Interviewer: An arginine flanked by lysines and hydrophobic side chains marks this site on the strands of a bacterial acyl-coenzyme A thioesterase, THEM4.

The target sequence is: MMSQWQEIPSYPTCFVCGDKNPIGLKMKFRAKGKMVRAEFIAKPEHCGYQGIVHGGIISAILDEGMGWTGWLQLEKYYLTVELKIRLKKSMRAGEKYHFEGKLVRKLGKIYVAEGTITDTNGELYAEGEGKYYITDF

The starting minibinder, 85 residues long, is: GVDVDVDVDVSVALIIEVFIDDDGNVILVITIEIEVKDGDDHRRRYIDVYIEVDKKGDKTIIISITDIDEDDDSETTEYTIYIPN

Folding the sequences together gives this model.
Amino acid sequence: MMSQWQEIPSYPTCFVCGDKNPIGLKMKFRAKGKMVRAEFIAKPEHCGYQGIVHGGIISAILDEGMGWTGWLQLEKYYLTVELKIRLKKSMRAGEKYHFEGKLVRKLGKIYVAEGTITDTNGELYAEGEGKYYITDF
Amino acid sequence: GVDVDVDVDVSVALIIEVFIDDDGNVILVITIEIEVKDGDDHRRRYIDVYIEVDKKGDKTIIISITDIDEDDDSETTEYTIYIPN
């Protein structure tokens, strides 16, 4: 089987990935094995201080992308149970950033993922670790 | 013997977490994180004990060891124990 990046389906009203959420980020996530990637360009309404992306927006991106790392491997639903996030540099509206996430380990009904956000030059802006509970809704 | 000054940094953390899932199961996770930095080499080991107690009192215990090498490649060994109430 060839390993290719696959587009992850969105939930229509999800704040991060939903195309039907009028206040959402509308991000598109792709997966390959244990990896997830997405791109993000913030709008003014995603900022706290003028031009500076709100830390909560960055946290939502990391959470969503890290959660998706289980999609190809586990084929189940999941809920966020813990987030650890470090914001290293201020992100700017209008600039392009790259999310990358990796499934790190699974322990029972919990999986652990790590994620980073970089600019186009590879400079690190944010990083995170998430724990996700696997469930059948 | 010869005293060798080796620049190796080893850190150990113990993390204990408890929560209740949507089905009312109690989940306890005990993690020992061992991190070794030897110059530019960075390796991690996670020893995890996952304990789930359902509403009937049945217990599922999973012990796993995950090693992550400097290239972020991981390998996990896992043991499962089931103890009915």
């Amino acid at each position: 089987m060839m390993s290719q990046w696959q587009e992850i389906p969105s939930y229509p009203t999800c704040f991060v990935c939903g195309d039907k959420n009028p206040i959402g980020l509308k991000m598109k996530f792709r997966a390959k094995g244990k990896m997830v990637r997405a791109e993000f360009i913030a709008k003014p309404e995603h900022c706290g201080y003028q031009g500076i992306v709100h830390g909560g927006i960055i946290s939502a991106i990391l959470d969503e992308g890290m959660g998706w790392t289980g999609w190809l491997q586990l084929e189940k639903y999941y809920l966020t149970v813990e987030l650890k996030i470090r914001l290293k540099k201020s992100m700017r509206a209008g600039e392009k950033y790259h999310f990358e996430g990796k499934l790190v380990r699974k322990l029972g009904k919990i999986y652990v993922a790590e994620g980073t956000i970089t600019d186009t030059n590879g400079e690190l802006y944010a990083e995170g670790e998430g724990k996700y509970y696997i469930t059948d809704f | 013997g010869v005293d060798v000054d080796v620049d190796v940094d080893v850190s150990v953390a113990l993390i204990i977490e408890v929560f209740i899932d949507d089905d009312g199961n109690v989940i306890l996770v005990i993690t020992i994180e061992i991190e070794v930095k030897d110059g530019d080499d960075h390796r991690r080991r996670y020893i995890d004990v996952y304990i789930e107690v359902d509403k009937k009192g049945d217990k599922t215990i999973i012990i796993s060891i995950t090693d992550i090498d400097e290239d972020d490649d991981s390998e996990t060994t896992e043991y499962t124990i089931y103890i009915p109430n």

How do they meet?

Designer: Every structure and outcome here is computed, and none is measured. The binder lays its strands across the site, pairing its Asp48 with that arginine, the target's Arg105. Binder Phe19 and Tyr50 cover a patch formed by target Val81, Leu107, Ile110 and Tyr133. Each variant is compared with its parent, the best design so far.

Interviewer: Take p.Ile15Asp with p.Val29Leu. Binder Ile15, on strand 2, has no lasting contact, while Val29, on strand 3, grazes target Leu107 and Ile110. What happens?

Designer: Predicted affinity increases, and both changes are kept. Asp15 forms salt bridges with target Lys84 and Lys131, despite lying near Glu82, and Leu29 rests against Leu107 and Lys131. Charge pairing and fuller packing may each contribute, but their effects cannot be separated.

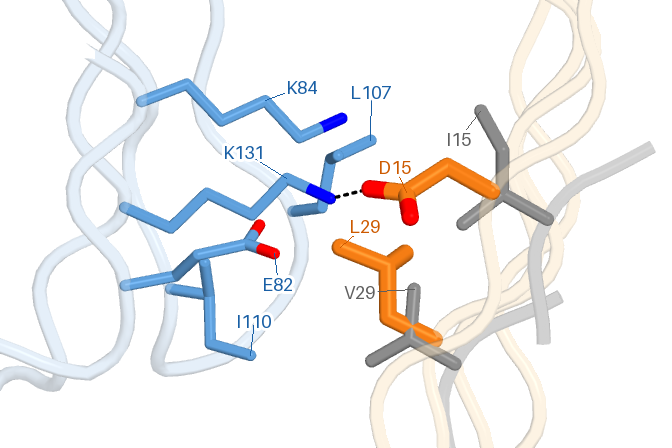
Changes p.Ile15Asp and p.Val29Leu, old side chains gray and new ones orange, with target Glu82, Lys84, Leu107, Ile110 and Lys131 in blue. Dashes in these pictures mark polar contacts in a single prediction; the text follows the consensus of the predictions, so the two can differ.

Interviewer: On binder strand 4, Tyr46 lies against target Arg105 and now hydrogen-bonds to Glu114. On strand 6, Glu78 just reaches target Lys106. What about p.Tyr46Phe with p.Glu78Gln?

Designer: The pair is predicted to boost binding and enters the parent. Phe46 gives up the hydrogen bond but stays against Arg105, while Gln78 hydrogen-bonds to the Lys106 backbone. An amide can donate a hydrogen bond where a carboxylate cannot, which may account for part of the gain.

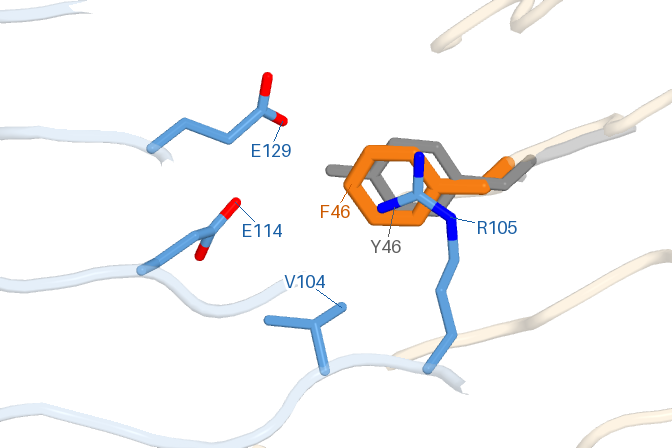
Change p.Tyr46Phe with target Val104, Arg105, Glu114 and Glu129.

Interviewer: Binder Glu52, on strand 4, lies along target Lys109 and forms a salt bridge with it. How does p.Glu52Met fare?

Designer: Predicted binding is essentially unchanged, so the parent stays. Met52 only brushes Lys109, which suggests that the salt bridge brings little net benefit.

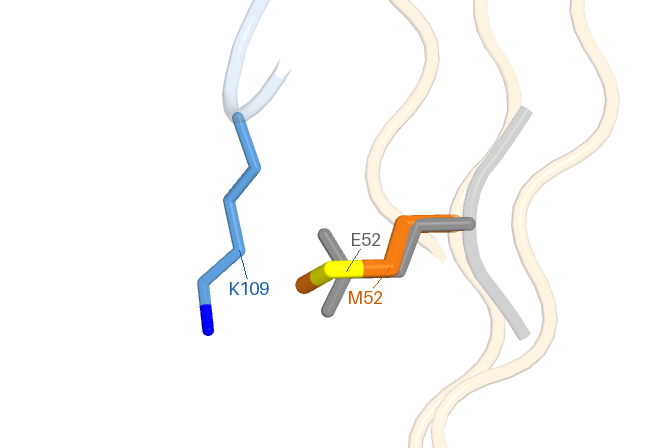
Change p.Glu52Met beside target Lys109.

Interviewer: And p.Gln78Ile, where the binder's glutamine bonds to the backbone of target Lys106?

Designer: That is expected to hurt, and Gln78 remains. Ile78 makes no lasting contact, and its side chain cannot hydrogen-bond. Since this change comes alone, it supports the idea that the backbone bond is useful.

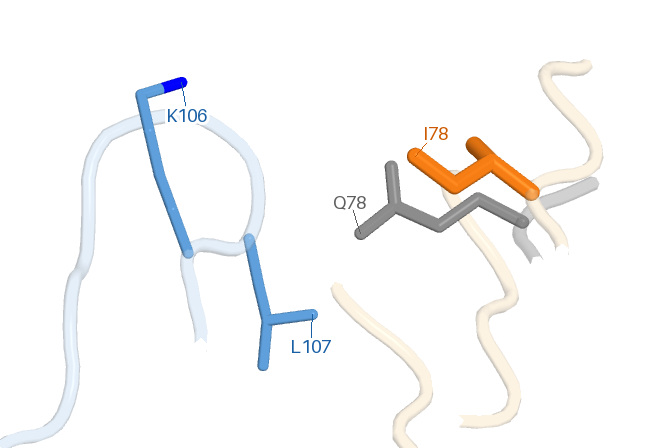
Change p.Gln78Ile with target Lys106 and Leu107.

Interviewer: On binder strand 2, Glu17 presses against the like-charged target Glu82, and Phe19 contacts Val81 and Tyr133. What do p.Glu17Asp and p.Phe19Asp do?

Designer: Predicted affinity decreases, so neither is kept. Asp17 pairs with target Lys131 but remains near Glu82, and Asp19 hardly reaches Val81. A small charged group is probably a poor substitute for a ring on this hydrophobic patch, though either change could contribute.

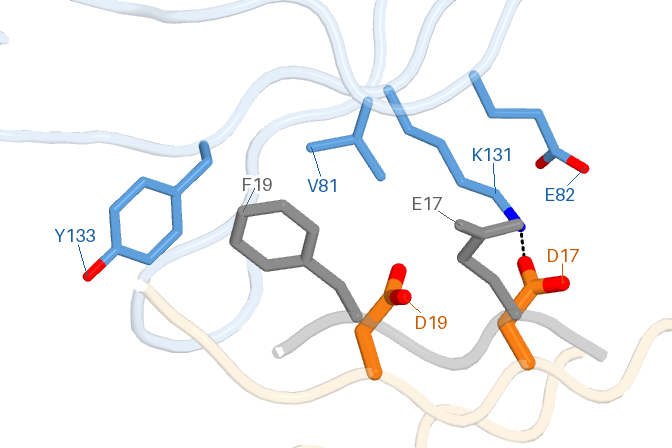
Changes p.Glu17Asp and p.Phe19Asp with target Val81, Glu82, Lys131 and Tyr133.

Interviewer: Binder Arg44, on strand 4, forms a salt bridge with target Glu114. What follows from p.Arg44Asn?

Designer: Predicted binding is reduced, and Arg44 stays. Asn44 has no stable partner, and a new contact between binder Leu29 and target Ile110 does not make up for it. Asparagine likely lacks both the reach and the charge to engage Glu114.

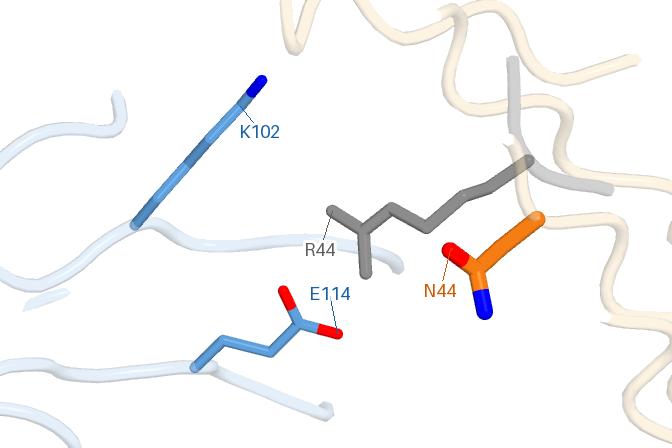
Change p.Arg44Asn with target Lys102 and Glu114.

Interviewer: Consider p.Val8Asp, p.Glu52Leu and p.Glu70Pro together. Binder Val8 and Glu70 sit in loops without lasting target contacts, while Glu52 pairs with target Lys109.

Designer: This variant is more likely to bind, by the model, and becomes the parent. Leu52 lies along Lys109, which gains a salt bridge with binder Asp23. Leucine may suit the lysine's hydrocarbon stem while aspartate meets its charged tip. Asp8 and Pro70 make no regular target contact but could affect loop shape, so the credit belongs to the set.

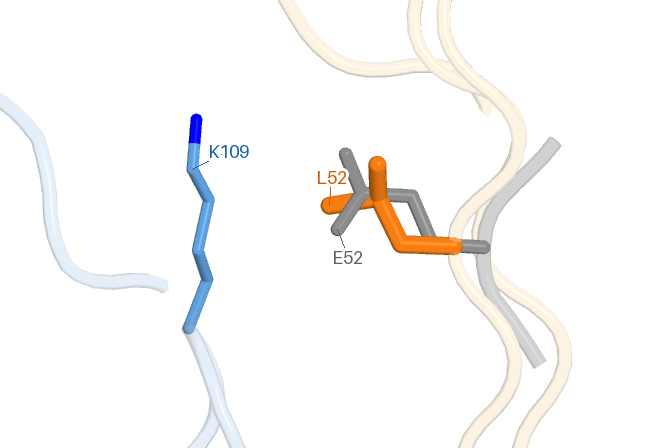
Change p.Glu52Leu beside target Lys109.

Interviewer: What of p.Glu17Asp with p.Phe19Glu? In this parent, binder Glu17 adjoins target Glu82, and Phe19 covers Val81, Ile110 and Tyr133.

Designer: They are predicted to diminish binding and are dropped. Asp17 again bridges to target Lys131 while staying near Glu82, and Glu19 retains only Val81. Binder Asp72 also loses its salt bridge with target Lys102. Even a longer acid seems ill suited to the patch, though again it is not changed alone.

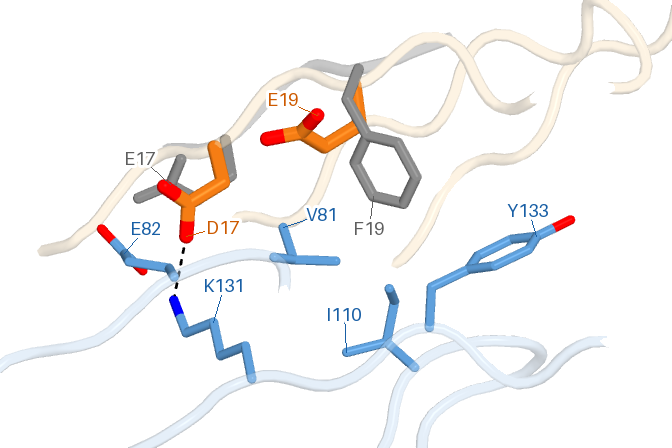
Changes p.Glu17Asp and p.Phe19Glu with target Val81, Glu82, Ile110, Lys131 and Tyr133.

Interviewer: Now p.Phe19Met, p.Asn25Asp and p.Leu29Ala. Binder Phe19 covers that same patch. On strand 3, Asn25 skims target Lys109, and Leu29 meets Leu107 and Lys131.

Designer: Predicted affinity decreases sharply, and the parent stands. Met19 retains target Val81 and Tyr133, and Asp25 gains a salt bridge with Lys109, but Ala29 merely grazes Ile110. The loss of hydrophobic bulk plausibly outweighs the new charge pair.

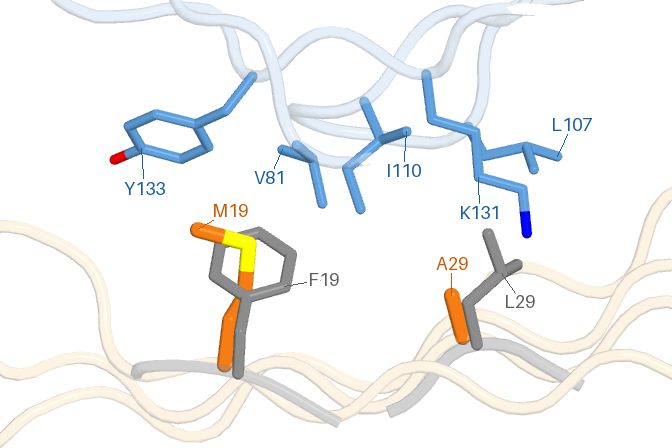
Changes p.Phe19Met and p.Leu29Ala with target Val81, Leu107, Ile110, Lys131 and Tyr133.

Interviewer: How about p.Asp9Asn with p.Phe19Tyr? Binder Asp9 is a loop residue with no regular partner, and Phe19 touches target Val81, Ile110 and Tyr133.

Designer: Predicted binding is about the same, so neither is adopted. Asn9 stays unengaged, Tyr19 keeps only Val81, and binder Asp15 loses its bridge to target Lys84. The contacts do not explain why these losses are tolerated, although tyrosine does preserve a large aromatic ring.

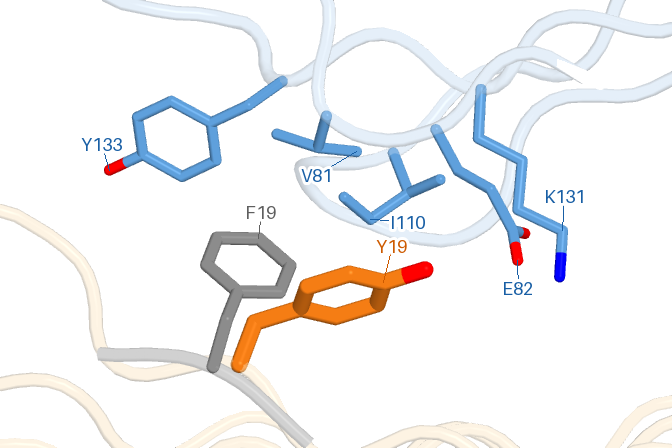
Change p.Phe19Tyr with target Val81, Glu82, Ile110, Lys131 and Tyr133.

Interviewer: Binder Asp48, on strand 4, sits against target Arg105 and Leu107, with a salt bridge to the arginine. What does p.Asp48Asn do?

Designer: The variant is far less likely to bind, by the model, and is set aside. No reliable arrangement of the complex emerges, so there are no new contacts to describe. Asparagine is nearly the same size as aspartate but neutral, which points to the negative charge as the important feature.

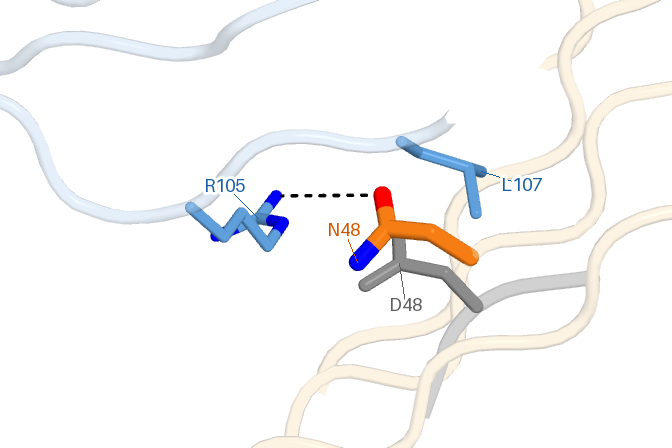
Change p.Asp48Asn with target Arg105 and Leu107.

Interviewer: Take p.Phe19Asn with p.Ile62Lys. Binder Phe19 lies over target Val81, Ile110 and Tyr133, and Ile62, on strand 5, lightly contacts Leu107 and Gly108.

Designer: Predicted binding is greatly reduced, and neither is carried forward. The binder cannot be placed with confidence. Losing the ring could be responsible, as could adding a positive charge near a lysine-rich stretch of the target.

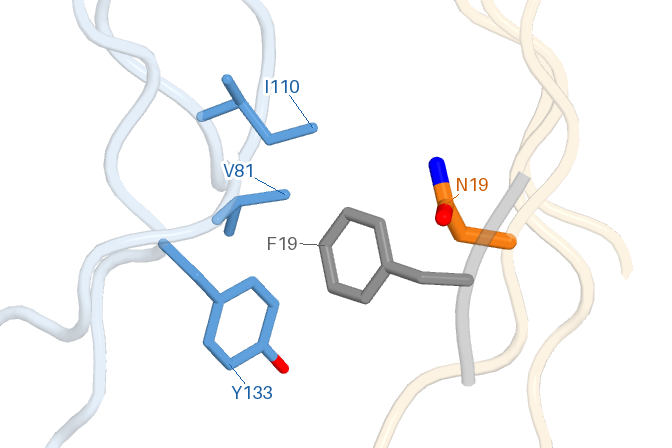
Change p.Phe19Asn with target Val81, Ile110 and Tyr133.

Interviewer: Binder Asp23, in a loop, pairs with target Lys109, and Leu52 lies along that lysine. What happens with p.Asp23Phe and p.Leu52Gly?

Designer: Together they are expected to hurt, so the parent holds. Phe23 only brushes Lys109, Gly52 loses contact, and binder Asp21 also loses a salt bridge to that lysine. Binder Asp22 gains contacts with target Tyr133 and Thr135, apparently too little to offset the losses around Lys109.

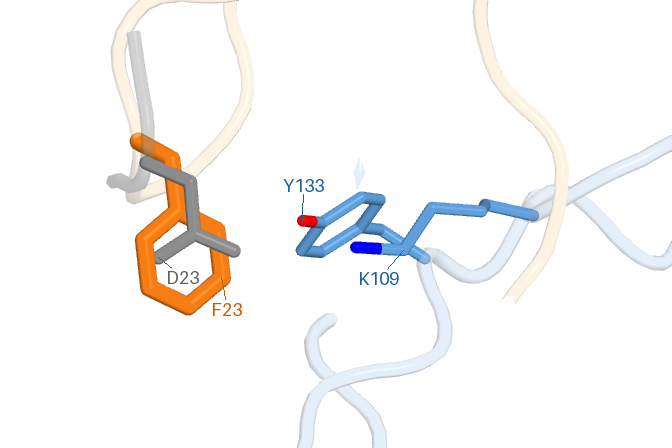
Change p.Asp23Phe with target Lys109 and Tyr133.

Interviewer: And p.Glu17Thr, where the binder's glutamate rests against target Glu82?

Designer: Predicted affinity increases, and Thr17 joins the parent. It hydrogen-bonds to target Glu82 and Lys131 and nestles against the lysine. A neutral hydroxyl probably relieves a repulsion that aspartate leaves in place, and threonine suits strands well. The gain comes even though binder Phe19 loses target Ile110 and binder Asp23 loses its bridge to Lys109.

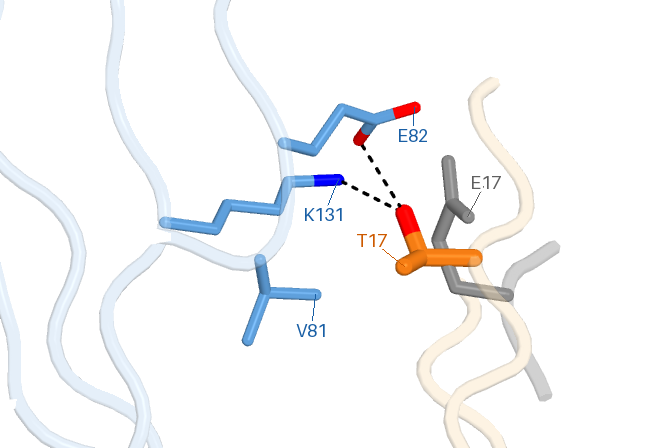
Change p.Glu17Thr with target Val81, Glu82 and Lys131.

Interviewer: What about p.Asp48Trp? The binder's aspartate still pairs with target Arg105 and touches Leu107.

Designer: It is predicted to diminish binding severely, so Asp48 stays. Trp48 contacts target Arg105, Leu107 and Val112, but the salt bridge is gone. Binder Leu29 also loses target Leu107, and binder Arg44 loses its bridge to Glu114. Extra surface seems unable to replace the charge, and the bulk may disturb its neighbours.

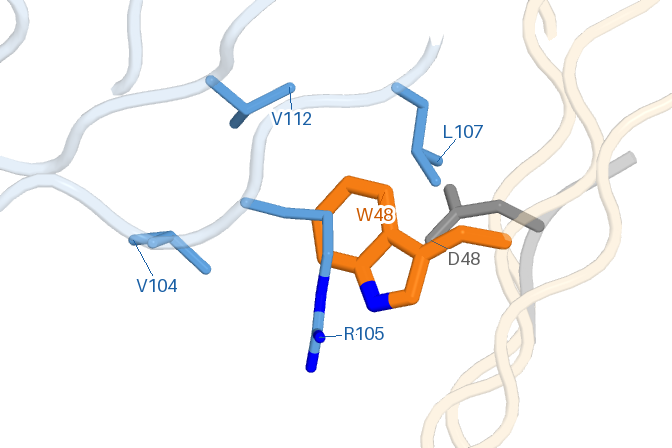
Change p.Asp48Trp with target Val104, Arg105, Leu107 and Val112.

Interviewer: Binder Ile68, on strand 5, has a glancing contact with target Val104. How does p.Ile68Val fare?

Designer: Predicted binding is effectively unchanged, and the parent keeps Ile68. Valine touches Val104 just as lightly, while binder Ser74 gains a hydrogen bond to that residue's backbone. Trimming so marginal a side chain probably matters little.

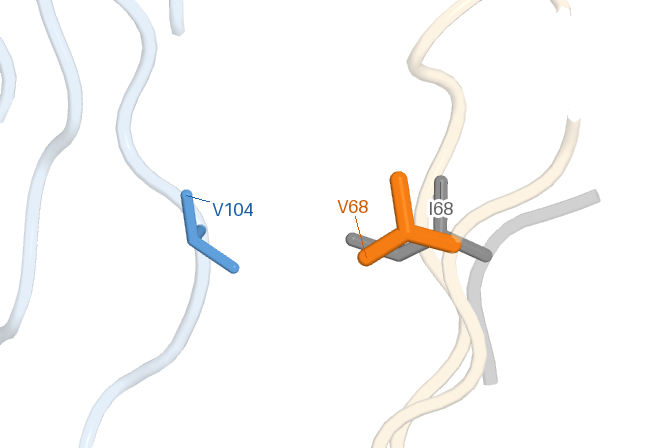
Change p.Ile68Val beside target Val104.

Interviewer: Consider p.Phe19Leu, p.Phe46Asn and p.Leu52Ile. In the parent, Phe19 meets target Val81 and Tyr133, Phe46 meets target Val104 and Arg105, and Leu52 meets target Lys109.

Designer: Predicted affinity decreases steeply, and all three are discarded. Leu19 keeps only Val81 and Asn46 only Arg105, while Ile52 still lies against Lys109. Binder Asp72 also loses its bridge to target Lys102. Removing both aromatic rings is a plausible cause, but no single change can be blamed.

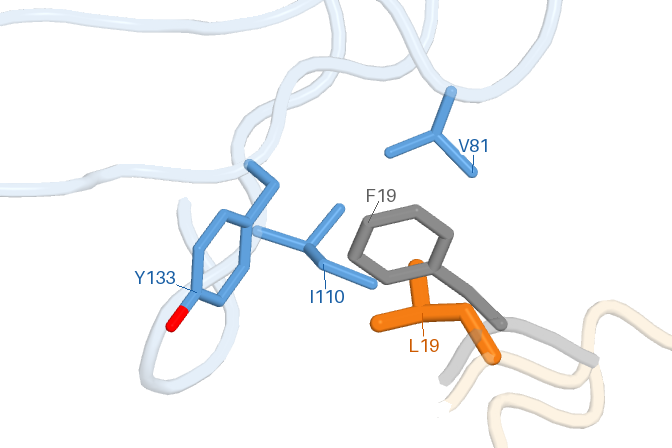
Change p.Phe19Leu with target Val81, Ile110 and Tyr133.

Interviewer: And p.Phe19His, p.Asp48Tyr and p.Ser74Asp? Binder Phe19 contacts target Val81 and Tyr133, Asp48 engages target Arg105 and Leu107, and Ser74, on strand 6, grazes target Lys34.

Designer: That combination is expected to hurt badly and is not kept. It yields no dependable bound structure. The result fits the other variants that remove the charge of Asp48, though the accompanying changes may add to the loss.

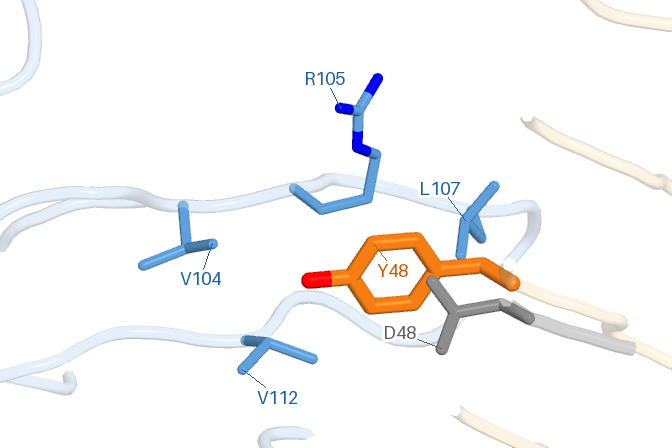
Change p.Asp48Tyr with target Val104, Arg105, Leu107 and Val112.

Interviewer: Which design comes out best overall?

Designer: The one carrying p.Val8Asp, p.Ile15Asp, p.Glu17Thr, p.Val29Leu, p.Tyr46Phe, p.Glu52Leu, p.Glu70Pro and p.Glu78Gln. Its predicted binding is greatly improved over the start, and its interface is modelled with confidence.

Its sequence is: GVDVDVDDDVSVALDITVFIDDDGNVILLITIEIEVKDGDDHRRRFIDVYILVDKKGDKTIIISITDIDPDDDSETTQYTIYIPN

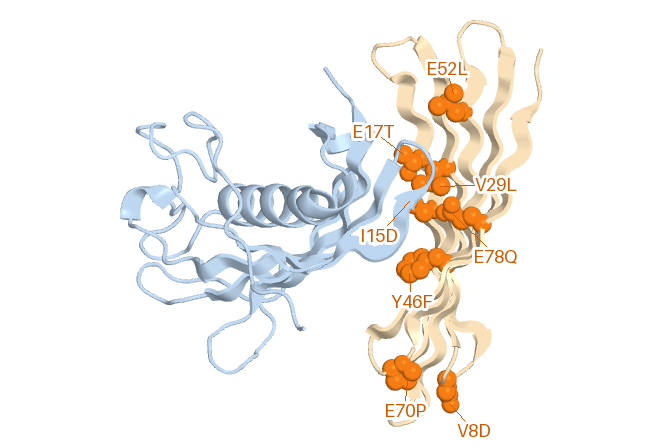
The whole final complex, target pale blue and binder pale orange, with side chains that differ from the start as orange spheres.

Interviewer: So what does this target want from a binder?

Designer: The predictions favor well-placed charges around a hydrophobic patch. The clearest preference is for binder Asp48 opposite target Arg105. Single changes also support a long positive side chain at binder position 44 for target Glu114, an amide at 78 for the backbone of target Lys106, and a small neutral hydroxyl at 17 between target Glu82 and Lys131.

Evidence from combined changes is less direct. It favors a large aromatic ring at binder position 19 over target Val81, phenylalanine at 46 against target Val104 and Arg105, leucine at 29 against target Leu107 and Lys131, and an acid at 15 near target Lys84 and Lys131. Binder position 52 can do without its charge, with leucine lying along target Lys109.

By these predictions, a design should avoid neutralizing Asp48, even for extra bulk, and avoid an acid at position 17 beside target Glu82. It should also avoid trading the hydrophobic side chains at 19, 29 and 46 for small or charged ones.